Client: How does a binder grip a surface that mixes charged and polar side chains with a few greasy ones? That is the problem at this site on a putative stress protein (General stress protein 26) from Eubacteriales.

The target is: MAEFNTIRQYLYDNKSLVLATVDPAGDPQLRHIGAYNIVGKDIVFLTSADTEKTKQIAANNSVALLFQHEGQRSPKNITIYGHAKVLDPAAAEAASELIRQRRPQIKYDPDVNVIYKVETDTVKVLDFSAEVKQKVYTAAQLA

The starting minibinder, 87 residues long, is: GMTDEELAELLIFFLEINDYDDPNDENVKKFKELLKEHGFIGEKGLKIFDKVIETLKISIDKAYEIFKENMSDFGDNKEVLKKILSR

The predicted pose of the binder on its target:
Amino acid sequence: MAEFNTIRQYLYDNKSLVLATVDPAGDPQLRHIGAYNIVGKDIVFLTSADTEKTKQIAANNSVALLFQHEGQRSPKNITIYGHAKVLDPAAAEAASELIRQRRPQIKYDPDVNVIYKVETDTVKVLDFSAEVKQKVYTAAQLA
Amino acid sequence: GMTDEELAELLIFFLEINDYDDPNDENVKKFKELLKEHGFIGEKGLKIFDKVIETLKISIDKAYEIFKENMSDFGDNKEVLKKILSR
Repeated sequence: MAEFNTIRQYLYDNKSLVLATVDPAGDPQLRHIGAYNIVGKDIVFLTSADTEKTKQIAANNSVALLFQHEGQRSPKNITIYGHAKVLDPAAAEAASELIRQRRPQIKYDPDVNVIYKVETDTVKVLDFSAEVKQKVYTAAQLA
Repeated sequence: GMTDEELAELLIFFLEINDYDDPNDENVKKFKELLKEHGFIGEKGLKIFDKVIETLKISIDKAYEIFKENMSDFGDNKEVLKKILSR
């Protein structure tokens, strides 16, 4: 619990995460996501509905999220592996409020935006300042 | 009102949520035409905007700094720009 609170703070303080998806050819695709927040062990993020990332997730919802504090000399990075699920309208409205708490300028328009919840399977923590440089947590260990 | 830093963050988030990472993409071209129609972007501003988009592929922090440092080239009406970017 205390270690996960430290993980959560690192995820929250990160400016934009890198979202990895898999396209229909099986090739990895990356982009930055700034409109997100943490819910328990999971991540909610907002995106425009008509994008390559949403088509890719619809075909294969296995994703990875990288948090590395780009531009800061952090000795740590964190990767979340999980599966993305489209939130229904009521859950999306609630998640949009959480996302705006972290990024107040973000506007949610359900006509053109969609919100995903990434259900976390595994968290990998690399910390070059620690005695044990790498720790891997399963969803059960984070409960 | 919104600070230059907050507006730069909003621009970066807008580009991210729309996958606008290629100045030659048709949706990016349409967005630039929208900015031109509202008087937000002249010749100098267009070049800076393209540089922000191209730089975003490489470094979010550098893209952010380029936009923030050149905010004056986006005209005086930041409130209308804020409205456009809030979608």

Consultant: It has to cover the greasy patches while replacing the hydrogen bonds that polar groups make with water. All structures and outcomes here come from computation, not experiment. The starting design, our first incumbent, has no reliably modelled position on the target.

Client: I need a candidate at least as good as the incumbent. Does E16F clear that bar?

Consultant: No, it is predicted to fall short. An aromatic ring replaces an acid in the binder's first helix, but neither version docks convincingly, so contacts cannot say why.

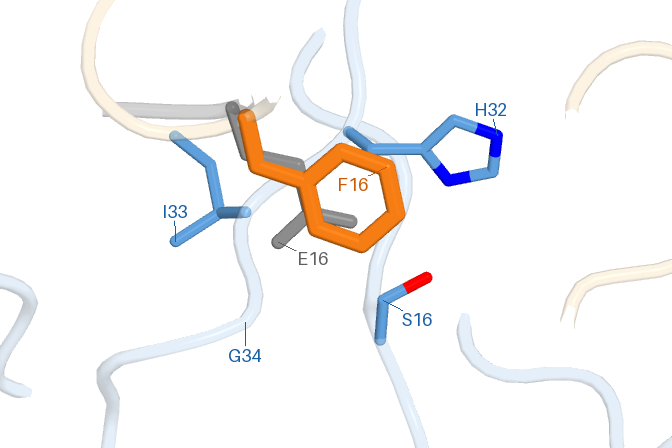
E16F, with the old side chain gray, the new one orange, and target Ser16, His32, Ile33 and Gly34 blue. In every panel, a dashed line is a polar contact in that particular model; the discussion ignores those that don't recur across predictions.

Client: Does I17L gain or lose affinity?

Consultant: Neither; predicted affinity is about unchanged. This first-helix substitution only moves a branch in a hydrophobic side chain, and the placement stays uncertain.

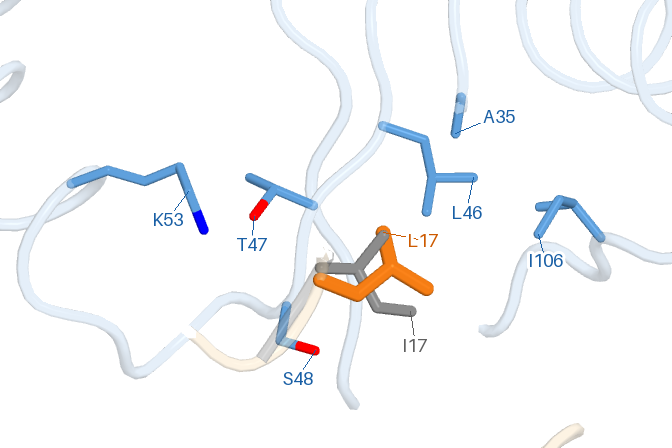
I17L with target Leu46, Thr47, Ser48 and Ile106.

Client: Should M2R go into affinity maturation?

Consultant: It is optional, as modelled binding seems unaffected. A positive charge in the binder's opening loop brings no settled interface, and we keep the incumbent.

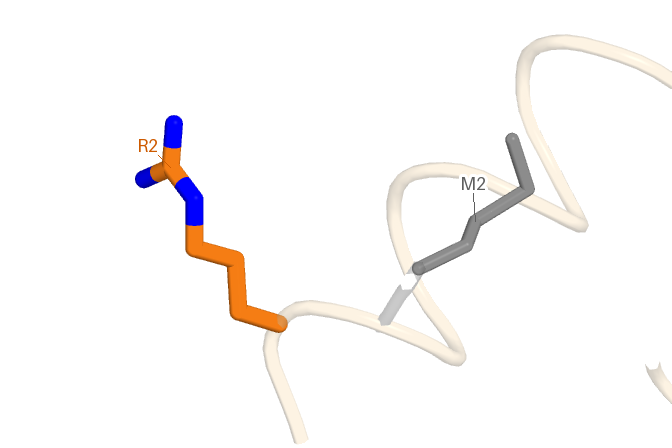
M2R, with the old binder laid onto the new pose and no target residue close enough to draw.

Client: My colleague thinks E16R binds more poorly than the incumbent. Is that true?

Consultant: The prediction agrees with your colleague. The charge is reversed, but there are no trustworthy contacts to interpret.

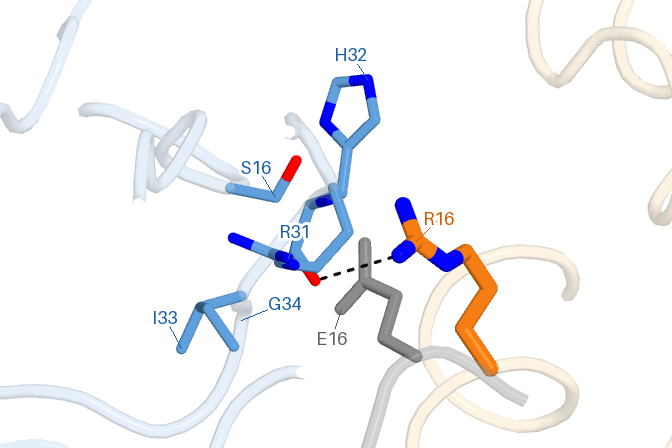
E16R with target Ser16, Arg31, His32 and Gly34.

Client: Is I17H favourable or unfavourable?

Consultant: Unfavourable, in the model, and still without a clear docking. Since leucine is tolerated here and polar histidine is not, the position may prefer an aliphatic side chain.

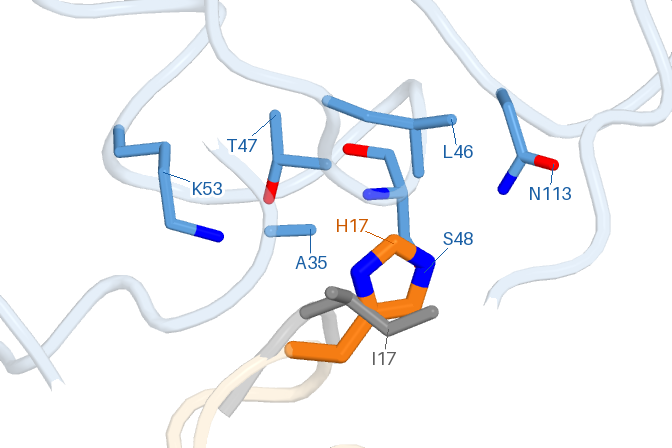
I17H with target Leu46, Thr47, Ser48 and Lys53.

Client: Does Y64M at least match the incumbent?

Consultant: No, its computed binding is weaker. The binder's fourth helix trades an aromatic ring and hydroxyl for a flexible chain, with no dependable interface to explain the loss.

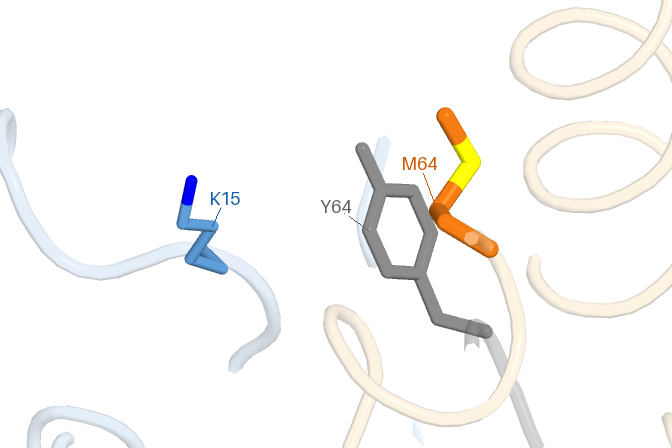
Y64M with target Lys15.

Client: Tell me whether L10E gains or loses affinity.

Consultant: It loses predicted affinity. Charging a hydrophobic position in the first helix might disturb folding or binding; the unresolved complex cannot distinguish the two.

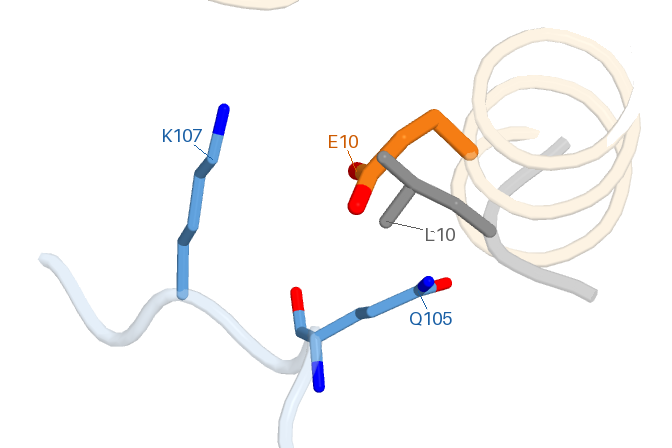
L10E with target Gln105 and Lys107.

Client: Is E16L worth taking into maturation?

Consultant: No, it is expected to undermine binding. Leucine suits helices but lacks the carboxylate, and the binder again finds no definite site.

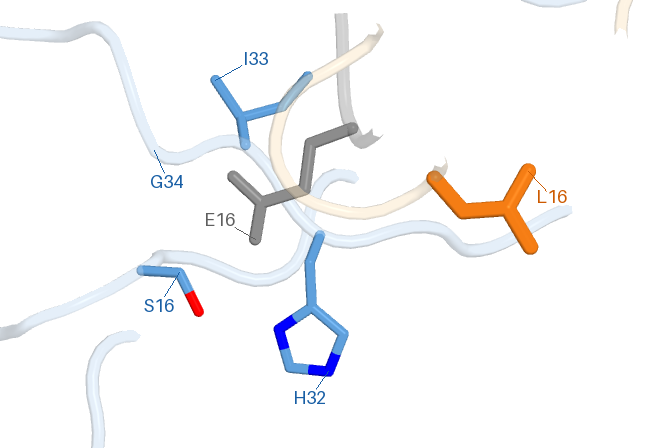
E16L with target Ser16, His32, Ile33 and Gly34.

Client: My colleague expects N18D to bind more poorly. Your opinion?

Consultant: The model says so too. Aspartate keeps the shape of this first-helix residue while adding charge and removing a hydrogen-bond donor. With the docking uncertain, either could matter.

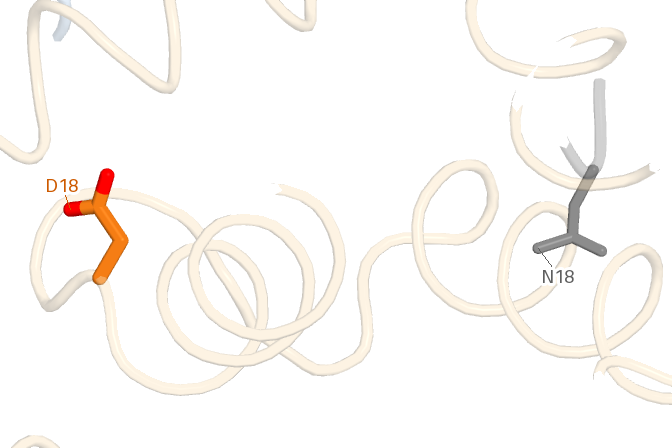
N18D, with the old binder laid onto the new pose and no target residue close enough to draw.

Client: State whether E16I is favourable for binding.

Consultant: It is predicted to be unfavourable. This hydrophobic replacement also leaves the binder without a credible placement.

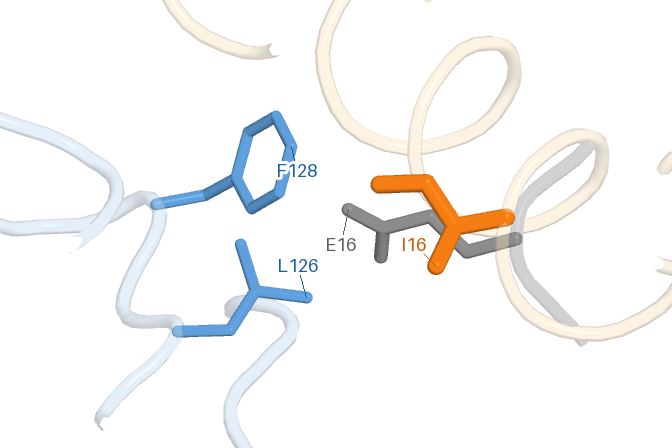
E16I with target Leu126 and Phe128, the old binder laid onto the new pose.

Client: Does E16A meet the incumbent's standard?

Consultant: No, it falls short in the prediction, and the docking remains unclear. Even a small side chain loses, which suggests that the missing glutamate matters more than added bulk.

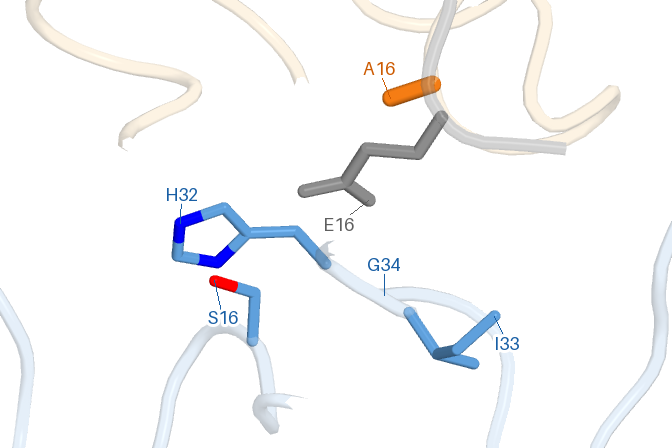
E16A with target Ser16, His32, Ile33 and Gly34.

Client: Does I60P gain or lose affinity?

Consultant: It gains a great deal of predicted affinity and becomes the incumbent. The binder now has a well-defined placement, with Pro60 resting against target Ser16 and His32. Proline disrupts the middle of a helix but often suits its beginning, and this one sits at the start of the fourth. Its compact ring or its restrained backbone may help the binder seat itself.

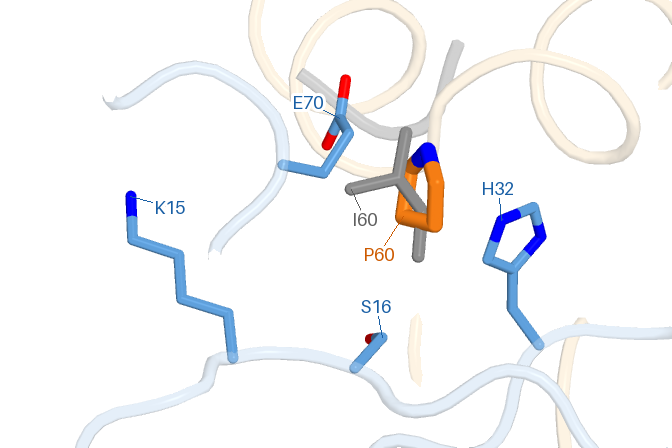
I60P with target Lys15, Ser16, His32 and Glu70.

Client: Should F13L go into maturation?

Consultant: Yes, it boosts modelled binding and joins Pro60 in the incumbent. In the first helix, Phe13 lies against target Gly34, Arg103, Gln105 and Ile106; leucine keeps all but Gln105.

Binder Ile17 now touches target Ser48, and the backbones of binder Glu6 and Asn18 gain hydrogen bonds to target Gln105 and Lys53, respectively. Meanwhile, binder Glu6 and Glu9 stop packing against Gln105, and binder Asp19 loses a hydrogen bond to the Lys53 backbone. The smaller side chain plausibly lets the helix settle differently.

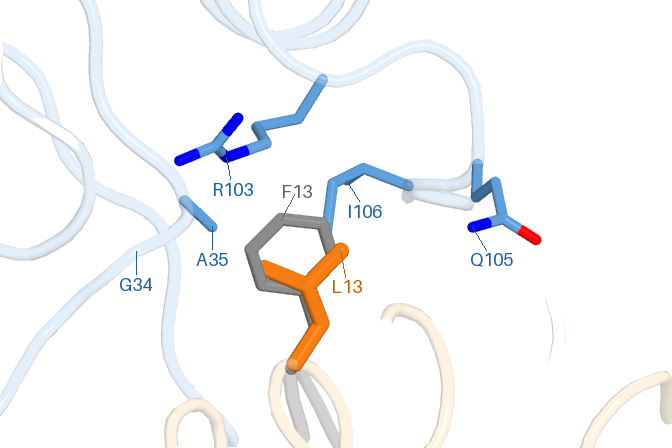
F13L with target Gly34, Arg103, Gln105 and Ile106.

Client: Is my colleague right that I58T binds more poorly than the incumbent?

Consultant: No, it is predicted to bind more strongly, so we carry it forward too. Both isoleucine and the smaller, more polar threonine only graze target His32 from the third helix.

The changes lie elsewhere. Binder Glu6 and Glu9 return to packing against target Gln105, and binder Ile17 meets target Ile106, while its Ser48 packing and the two newly gained backbone hydrogen bonds go. The benefit may be indirect, since the local contact does not explain it.

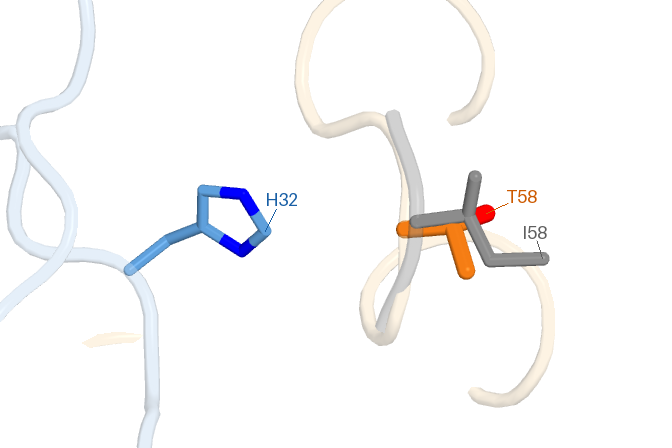
I58T with target His32.

Client: Is E16K favourable or unfavourable?

Consultant: Strongly unfavourable, by prediction. In the incumbent, binder Glu16 hydrogen-bonds to target Ser16 and the backbone of Gly34, and lies along His32 and Ile33. With lysine, the defined docking disappears. The site probably wants the carboxylate as a hydrogen-bond acceptor, something none of the replacements tried here supplies.

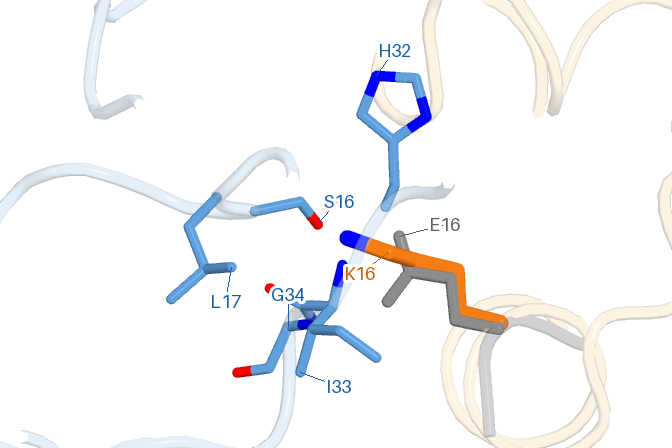
E16K laid onto the earlier design's pose, with target Ser16, His32, Ile33 and Gly34.

Client: I need at least the incumbent's affinity. Does D19I deliver it?

Consultant: No, it is computed to fall far short. From the loop after the first helix, binder Asp19 hydrogen-bonds to the backbone of target Glu52 and Lys53 and forms a salt bridge with Lys53. Isoleucine can do neither, which likely explains why the binder loses its reliable placement.

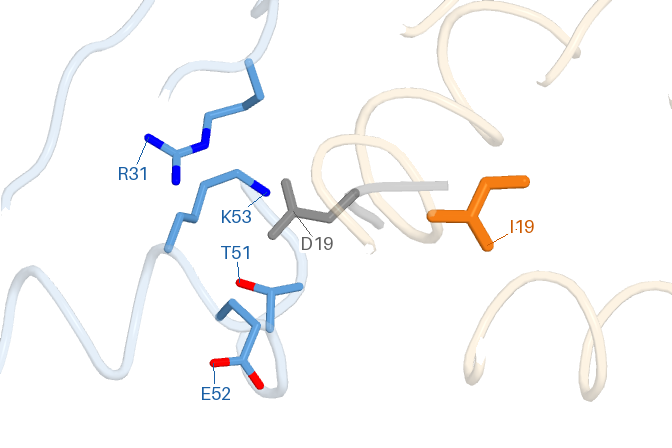
D19I laid onto the earlier design's pose, with target Thr51, Glu52 and Lys53.

Client: Does P60F gain or lose affinity?

Consultant: It loses much of its predicted affinity. Phenylalanine keeps proline's contacts with target Ser16 and His32 and adds Lys15. Binder Ile17 reaches target Ala35, and the backbone of binder Glu16 bonds to target Lys53. However, Glu16 leaves target Ile33, and binder Glu6 and Glu9 leave Gln105.

Isoleucine and phenylalanine both do far worse than proline, so I infer that small size or backbone restraint matters more here than hydrophobic area.

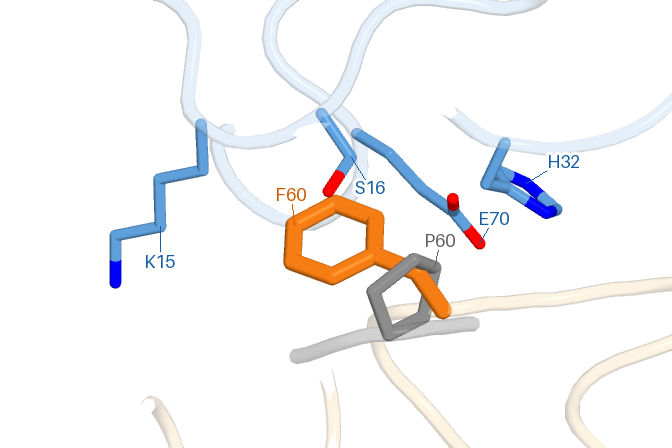
P60F with target Lys15, Ser16, His32 and Glu70.

Client: Which design is best overall?

Consultant: The one carrying I60P, F13L and I58T. It is predicted to bind far better than the start, through a confidently modelled interface.

Its sequence is: GMTDEELAELLILFLEINDYDDPNDENVKKFKELLKEHGFIGEKGLKIFDKVIETLKTSPDKAYEIFKENMSDFGDNKEVLKKILSR

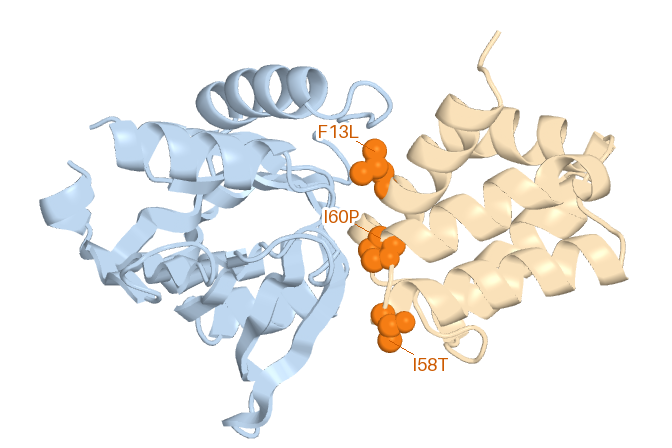
The final complex, with the target pale blue, the binder pale orange, and side chains that differ from the start as orange spheres.

Client: So what does this target want from a binder?

Consultant: The predictions favor a first helix with aliphatic side chains between two acidic anchors, one reaching the target's strand region and the other its helix. Binder Leu13 covers target Gly34, Ala35, Arg103 and Ile106, while binder Ile17 covers Leu46, Thr47 and Ile106 and hydrogen-bonds through its backbone. The anchors are binder Glu16, at target Ser16 and Gly34, and binder Asp19, at target Glu52 and Lys53. Farther along, they favor proline at binder position 60 and threonine over isoleucine at 58.

Binder Leu10 packs against target Gln105, and binder Asn18 hydrogen-bonds to target Ser48. Binder Glu9 and Asp61 form salt bridges with target Arg103 and Lys15, respectively, though neither is tested by substitution and Asp61 also sits near the like charge of target Glu70.

The predictions argue most firmly against losing the carboxylate at binder position 16 or 19 and against a large hydrophobic side chain at 60. They also prefer leucine to an aromatic ring at 13. More tentatively, because those candidates never dock clearly, avoid acids at 10 and 18, histidine at 17 and methionine at 64.